# Reading a nanobody interface on a PqqD family protein, one swap at a time

The residue to keep an eye on here is a glutamate near the end of a target helix. It sits beside an exposed phenylalanine on a neighboring strand, so a binder has to deal with a negative charge and a greasy patch almost side by side. The target is a PqqD family protein from Dyadobacter (possibly one domain of it), and the binder is a nanobody.

Target sequence: MKYQLTSDQISSKVAGETVILNHNKGAYFGLDEVGVLIWDTLEKGPQTIDSLCDVVTQTYDVDMDTCKEDIDSLLKDLISEKLVEEIK

Starting nanobody sequence: EVQLVESGGGVVQPGGSLRLSCAASGSTLSPSAMAWYRQAPGKQRELVALIYKGGLTESADSVKGRFTISRVNAKDTVYLQMNSLRPEDTALYYCYMEFSTDTTTDEYWGQGTLVTVSS

In silico complex, binder last:
């Protein structure tokens, strides 16, 4: 399963840590440090959970099973807000 | 039977900071979302900030760059760090949590904690 950023979004960085999207008027979405790393990786093209975990574990001291669970949770949040979509 | 207990409100000078906290008790599930809302006198209740289970946040434009929502992974606890406070931030701040299953979403509200920004 691959994941990619949706085409209907506008993203920018505020203070280097926040992603702004035009989905909700009068509001913006944000990500923590790990979330920003995942977002930046997705901006390069479609990714699998495994490839996202590889990127995260190269930067942060976290075991692979925990990393996959945390990334899966974040991807579900992003999909629920239509910021990310699944592709085959 | 889920109860939300807020704390951290108070009186503060403009430009000051406060940290609100809210903890849930009586739940067997982790919240799917946690949030802070506020209501000033004569105004409608508005979302201030929300954090999803996976860490995605949403914030109102009026507080961007000043307020940060966060959660403690091992606890059903949400925080709101409020910096650079302004008189217009004066309001009753409510903790809100959602607990979702495949078929239901239960919503819970705290009693509110008052934040007053005044010289």
């Amino acid at each position: 399963m691959k994941y990619q950023l949706t085409s209907d979004q506008i993203s920018s960085k505020v203070a280097g840590e926040t992603v702004i999207l035009n989905h909700n008027k009068g509001a913006y979405f944000g990500l923590d440090e790990v979330g920003v790393l995942i977002w930046d990786t997705l901006e390069k093209g479609p990714q699998t959970i495994d490839s996202l975990c590889d990127v995260v574990t190269q930067t942060y001291d976290v075991d692979m099973d925990t990393c996959k669970e945390d990334i899966d949770s974040l991807l579900k949040d992003l999909i629920s807000e239509k910021l990310v979509e699944e592709i085959k | 039977e889920v109860q939300l207990v807020e704390s951290g409100g108070g009186v503060v000078q403009p430009g000051g900071s406060l940290r609100l906290s809210c903890a849930a008790s009586g739940s067997t599930l982790s919240p799917s979302a946690m949030a802070w809302y506020r209501q000033a006198p004569g105004k409608q209740r508005e979302l201030v900030a929300l954090i999803y289970k996976g860490g995605l946040t949403e914030s109102a434009d009026s507080v961007k760059g000043r307020f940060t929502i966060s959660r403690v992974n091992a606890k059903d606890t949400v925080y709101l760090q409020m910096n650079s406070l302004r008189p217009e931030d004066t309001a009753l701040y409510y903790c809100y949590m959602e607990f979702s299953t495949d078929t239901t979403t239960d919503e819970y509200w705290g009693q509110g904690t008052l934040v007053t920004v005044s010289s």

Nothing here was measured in a lab: the structures and the binding outcomes are all computed predictions.

Numbering simply runs along each chain and is not an antibody scheme. Positions 52 to 64 below are always the binder's, and all other numbers are the target's. The glutamate is E81 and the phenylalanine is F29.

In the starting model, CDR2 did most of the work. Y52 packed on D77 and E81 and hydrogen-bonded to E81. L56 sat among F29, L31, D77, L78, E81 and L83. T57 and S59 paired backbone to backbone with G30 and Y28 on the target's strand. E58 lay over A27 and F29, with its negative charge close to E81. Just past the loop, D61 touched G26 and K64 touched Y28.

Each step tried swaps on the working design, meaning the best one so far.

## 1. E58D and S59A

E58D with S59A, placed in the starting design, was predicted to shift binding unfavorably, and by a large margin. The swaps were dropped. E58 had covered the target's A27 and F29, while S59 contributed a backbone hydrogen bond to Y28. The variant gave no trustworthy model, so its new contacts can't be read. My inference is that aspartate kept the negative charge near E81 but was too short to cover F29 as well.

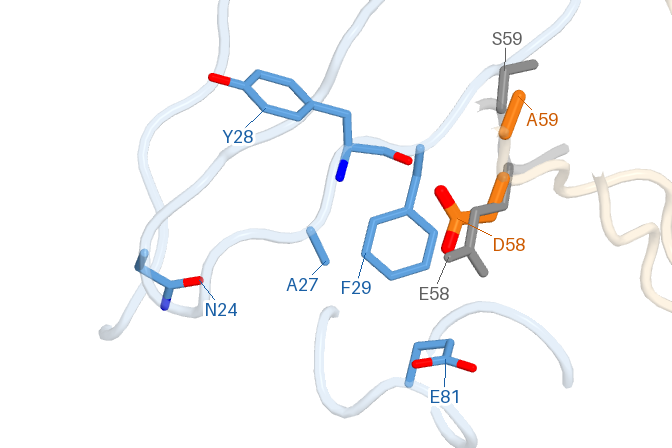
E58D and S59A, with the old side chains in gray, the new ones in orange and the target's N24, A27, Y28, F29 and E81 in blue. Each close-up shows one of several predicted models, with close polar atoms joined by dashes; a bond that most other predictions lack is treated as absent in the text.

## 2. T57Y and S59L

With T57Y and S59L introduced, the predicted affinity of the binder for the target rose, and both swaps were carried forward. T57 had used its side chain to hydrogen-bond to the backbone of the target's G30. Y57 gave that up, kept the backbone pairing with G30 and reached L31. L59 kept the backbone bond to Y28 and added side-chain packing on it. Nonpolar surface against that tyrosine probably helped, though the two swaps weren't separated.

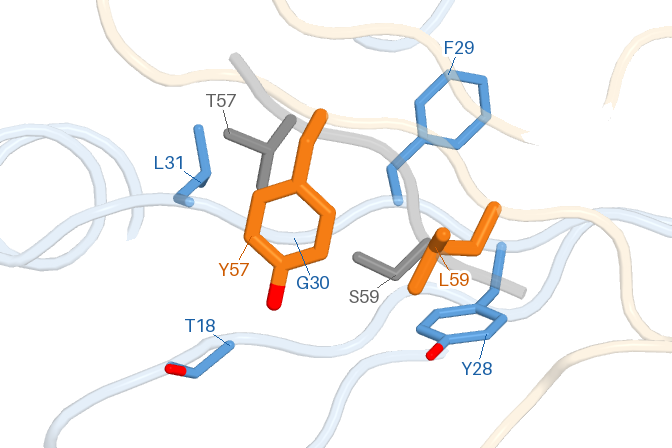
T57Y and S59L beside the target's T18, Y28, F29, G30 and L31.

## 3. G54H and G55K

mut G54H, G55K | predicted affinity flag: DOWN, by a lot. The working design stayed as it was. G54 had made only slight contact with the target's D32, whereas H54 packed on D70 and L74 and hydrogen-bonded to S73. K55 stayed at the fringe of G30, L31 and D32, much as G55 had. On contacts alone this should not have been a setback, so they don't explain it.

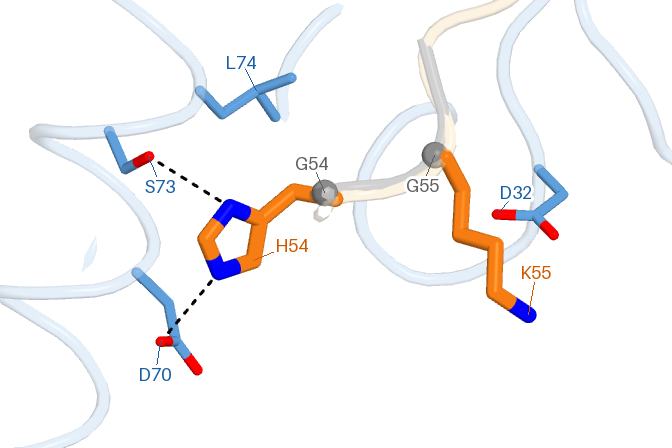
G54H and G55K near the target's D32, D70, S73 and L74.

## 4. Y57E and L59S

Y57E plus L59S, when placed in the working design, was predicted to shift binding strongly in the unfavorable direction, so neither was kept. Y57 had packed on the target's G30 and L31, and L59 on Y28, both with backbone pairing. No reliable model came back for the pair. The likeliest cost is the nonpolar cover on Y28, which serine is too small and polar to supply, but Y57E may share the blame.

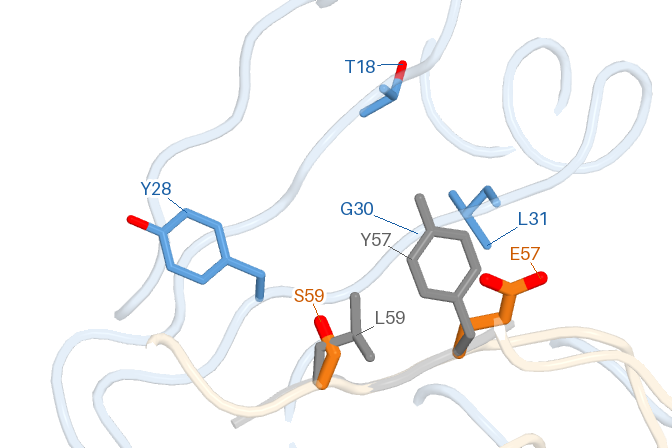
Y57E and L59S with the target's T18, Y28, G30 and L31.

## 5. Y57G and E58S

With Y57G and E58S introduced, the predicted affinity fell sharply, and the working design was unchanged. Y57 had been packing on the target's G30 and L31, and E58 on A27 and F29. S58 would remove the like charge near E81, which sounds attractive. But serine is short, and it probably left F29 poorly covered. With no dependable pose and two swaps at once, that stays a guess.

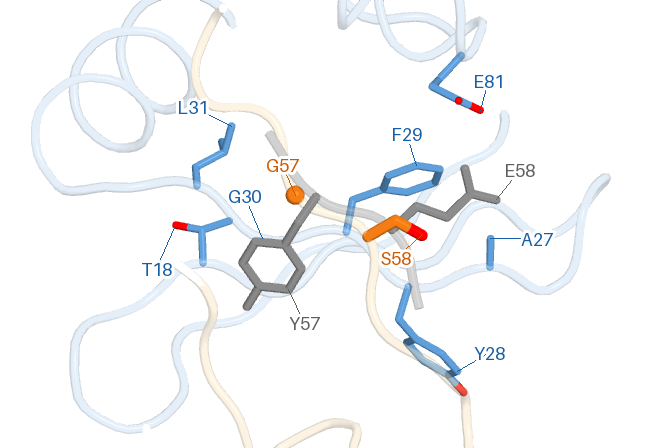
Y57G and E58S around the target's T18, A27, Y28, F29, G30, L31 and E81.

## 6. L56I and L59F

mut L56I, L59F | predicted affinity flag: DOWN, again by a wide margin. Both swaps were discarded. L56 had been buried among the target's F29, L31, D77, L78 and L83, and L59 packed on Y28. Both replacements are nonpolar, so greasiness alone evidently wasn't enough. Side-chain shape may be what matters: isoleucine branches closer to the backbone, and phenylalanine is bulkier. The model was too uncertain to show what moved.

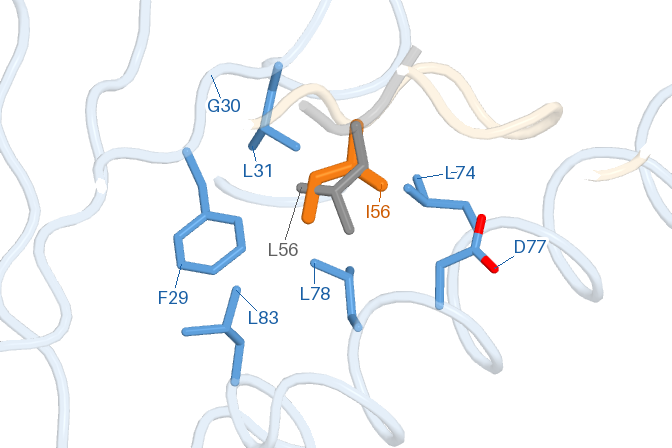
L56I near the target's F29, G30, L31, L74, D77, L78 and L83.

## 7. Y52W and L59I

Y52W together with L59I was predicted to shift binding unfavorably, a plain loss rather than a large one, and the working design stood. W52 still packed on the target's D77 and E81 and added F29, but it lost Y52's hydrogen bond to E81. I59 kept its backbone bond to Y28 and lost the side-chain packing there. E58 also no longer sat close to E81. Probably the extra aromatic contact didn't make up for the missing polar one.

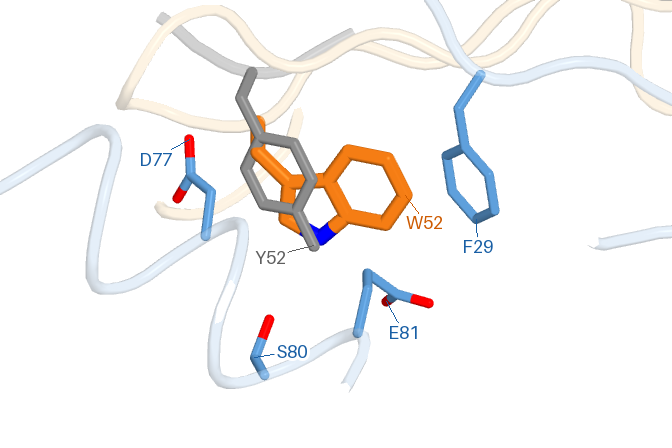
Y52W with the target's F29, D77, S80 and E81.

## 8. Y52F and L56I

With Y52F and L56I introduced, the predicted affinity fell by a large amount, so both were rejected. Y52F is a neat chemical probe, since it removes only the hydroxyl. Without it, the side chain can't hydrogen-bond to the target's E81, which plausibly hurt. L56I, however, altered the residue packed among F29, L31, D77, L78 and L83 in the same step, and there was no confident model to divide the blame.

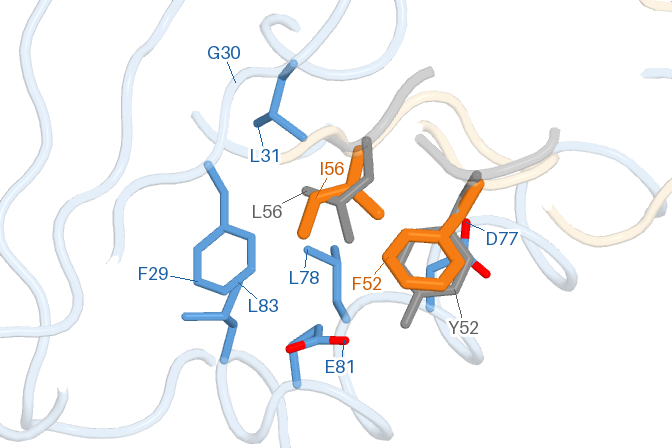
Y52F and L56I with the target's F29, G30, L31, D77, L78, E81 and L83.

## 9. G54F and E58K

mut G54F, E58K | predicted affinity flag: UP. Both swaps joined the working design. F54 packed on the target's D70, S73 and L74, where G54 had offered almost nothing. K58 let go of A27 but kept F29, and it replaced a like charge near E81 with a salt bridge to it. Opposite charges attract, so that reversal is a sensible partial explanation, though F54 arrived at the same time.

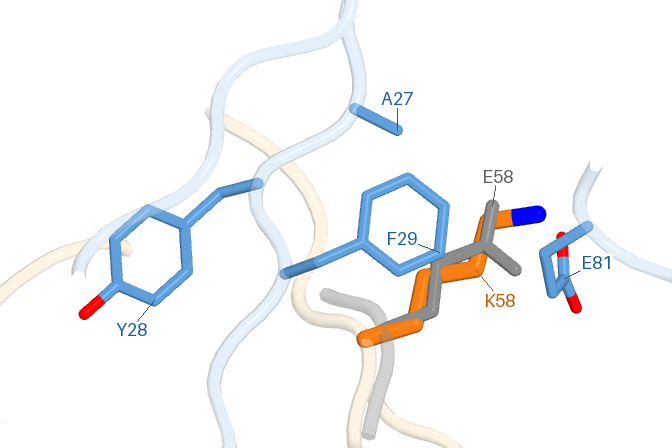
E58K beside the target's A27, Y28, F29 and E81.

## 10. F54A and K58E

F54A plus K58E, placed in the working design, was predicted to shift binding unfavorably, and the previous pair stayed in place. A54 still touched the target's S73 and L74 but lost D70. E58 regained A27 and kept F29, yet its negative charge was back beside E81. L56 also lost L83. The renewed repulsion at E81 fits the drop, but the smaller side chain at 54 could account for some of it.

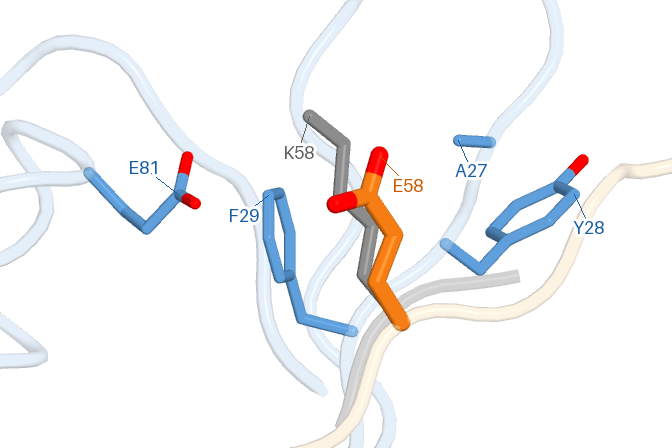
K58E with the target's A27, Y28, F29 and E81.

## 11. Y52W and L59N

With Y52W and L59N introduced, the predicted affinity fell steeply, and the working design was kept. W52 gained the target's F29 and L74 and a hydrogen bond to D77, but lost the one to E81. N59 kept its backbone bond and packing on Y28 and added a hydrogen bond to it. The whole pose shifted: K53 formed a salt bridge with D70, F54 traded S73 for V34, and L56 came away from F29 and D77. That last loss of packing may have outweighed the gains.

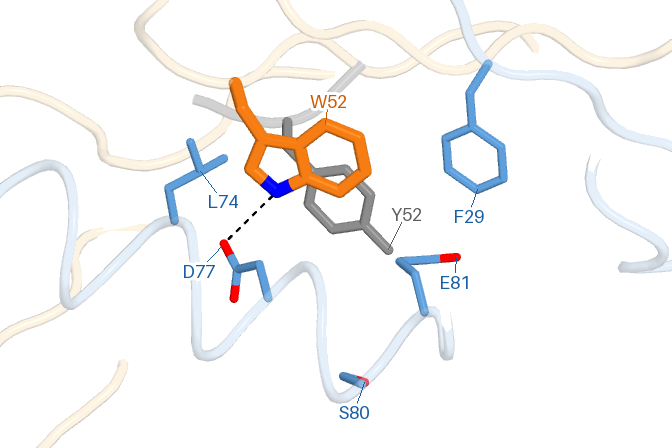
Y52W near the target's F29, L74, D77, S80 and E81.

## 12. Y52R and Y57F

mut Y52R, Y57F | predicted affinity flag: DOWN, by a lot. Neither was carried forward. R52 packed on the target's D77 and swapped a hydrogen bond to E81 for a salt bridge. F57 kept the backbone pairing with G30 and gained F29, but lost L31 and Y57's hydrogen bond to E17. Elsewhere, F54 and G55 gained backbone hydrogen bonds to D32, while L56 lost F29 and L83. Again, the weakened leucine packing is a reasonable suspect.

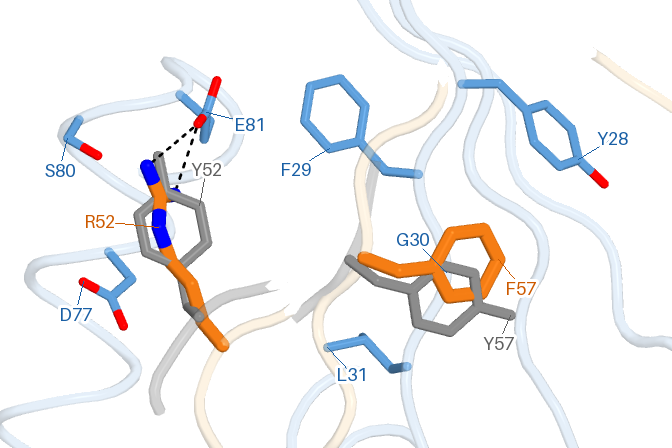
Y52R and Y57F around the target's Y28, F29, G30, L31, D77, S80 and E81.

## 13. L56D and K58R

L56D with K58R, placed in the working design, was predicted to shift binding strongly the wrong way, and both were dropped. L56 had been packing on the target's F29, L31, D77, L78 and L83, and K58 had packed on F29 and bridged to E81. Aspartate puts a charge among mostly nonpolar neighbors, and next to the acidic D77, which probably did much of the harm. Arginine keeps the positive charge, but without a credible pose its effect can't be judged.

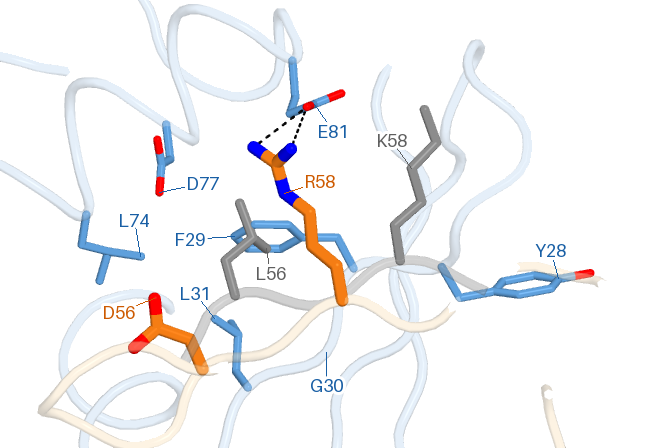
L56D and K58R with the target's Y28, F29, G30, L31, L74, D77 and E81.

## 14. F54M and Y57Q

With F54M and Y57Q introduced, the predicted affinity rose, and both swaps were carried forward. M54 packed on the same target residues as F54: D70, S73 and L74. Q57 kept only the backbone pairing with G30, giving up the hydrogen bond to E17 and the packing on G30 and L31. D61 picked up A27, while L56 lost L83. The contacts don't explain this gain.

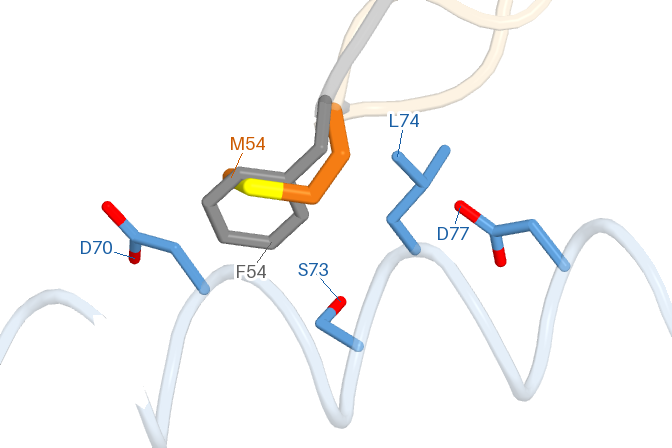
F54M with the target's D70, S73, L74 and D77.

## 15. Y52P and K58R

mut Y52P, K58R | predicted affinity flag: DOWN, by a large margin. The working design held. By now Y52 was packing on the target's D77 and E81 and hydrogen-bonding to S80 and E81, while K58 covered A27 and F29 and bridged to E81. Proline has neither an aromatic ring nor a side-chain hydrogen-bonding group, so losing Y52's role is the obvious suspect. K58R came along too, and no confident model resolved the two.

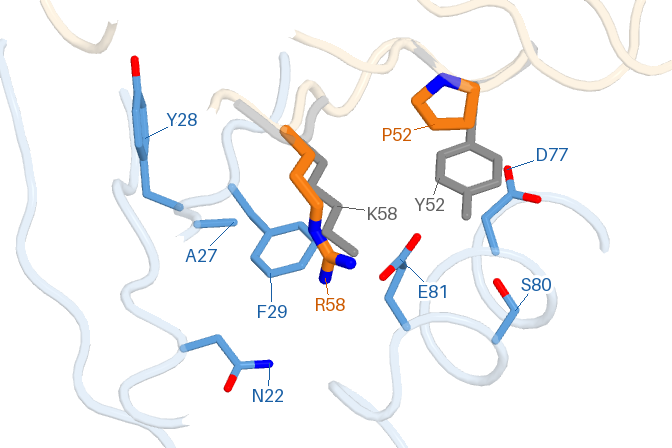
Y52P and K58R laid onto the earlier design's pose, with the target's N22, A27, Y28, F29, D77, S80 and E81.

## 16. M54L and L56W

M54L plus L56W, placed in the working design, was predicted to shift binding unfavorably and heavily, so both were rejected. M54 had packed on the target's D70, S73 and L74, and L56 on F29, L31, D77 and L78. Tryptophan is much larger than leucine and may simply not fit among those residues. M54L looks the milder change on paper, but it wasn't tested alone, and the variant had no reliable pose.

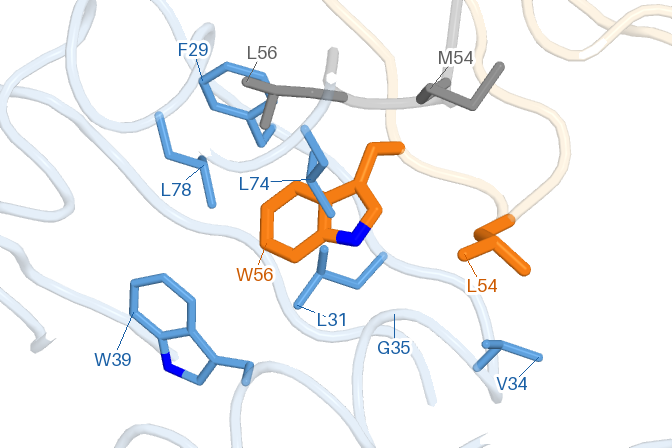
M54L and L56W near the target's F29, L31, V34, G35, W39, L74 and L78.

## 17. M54N and Q57Y

With M54N and Q57Y introduced, the predicted affinity fell, and neither was kept. N54 hydrogen-bonded to the target's S73 and still packed on L74, but lost D70. Y57 recovered the hydrogen bond to E17 and the packing on G30. Meanwhile D61 lost its backbone pairing with G26 and its contact with A27. Asparagine offers less nonpolar surface than methionine, which may be part of the cost.

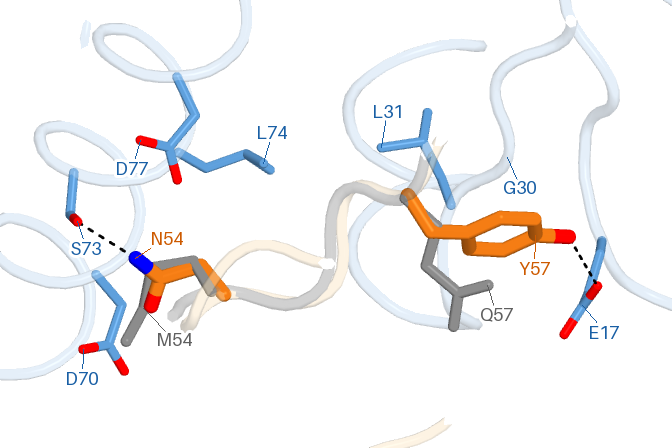
M54N and Q57Y with the target's E17, G30, L31, D70, S73, L74 and D77.

## Where it ended up

The best design overall was the one from step 14. It carries G54M, T57Q, E58K and S59L relative to the start, and its predicted binding is far better.

Final nanobody sequence: EVQLVESGGGVVQPGGSLRLSCAASGSTLSPSAMAWYRQAPGKQRELVALIYKMGLQKLADSVKGRFTISRVNAKDTVYLQMNSLRPEDTALYYCYMEFSTDTTTDEYWGQGTLVTVSS

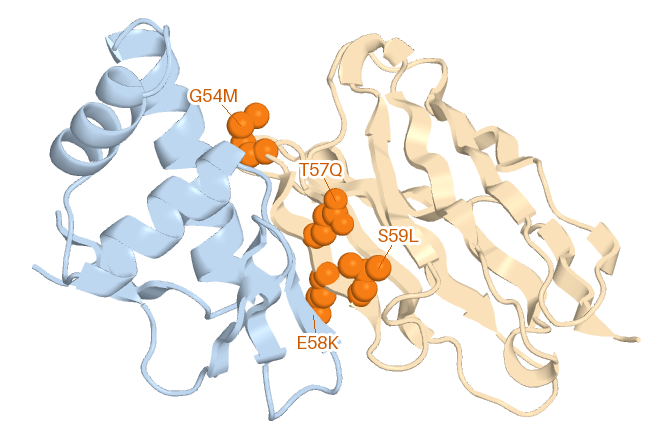
The whole final complex, with the target in pale blue, the binder in pale orange and the side chains that differ from the start as orange spheres.

## What this target wants from a binder

The predictions favor a nonpolar center with the right charge beside it. At 56 they favor leucine, set among F29, L31, D77 and L78: isoleucine, aspartate and tryptophan all came with large losses. At 52 they favor tyrosine, an aromatic that can also hydrogen-bond to E81. Tryptophan, phenylalanine, arginine and proline all lost ground there. Every one of those swaps had a partner, so the pattern is suggestive, not proven.

At 58, lysine looks best, covering F29 while pairing with E81. Acidic residues or a short serine are best avoided, and arginine did badly both times, though never alone. At 59, leucine is favored against Y28, with alanine, serine, isoleucine, phenylalanine and asparagine all appearing in losing pairs.

At 54, a sizable nonpolar side chain facing D70, S73 and L74 is favored. Phenylalanine and methionine appeared in gains, but leucine, alanine, asparagine and histidine in losses, so size or greasiness alone doesn't settle it. Position 57 mostly needs its backbone pairing with G30. Glutamine is the current choice and tyrosine also served, while glutamate, glycine and phenylalanine are doubtful. Keeping G55 is the cautious option, since its only replacement came in a losing pair.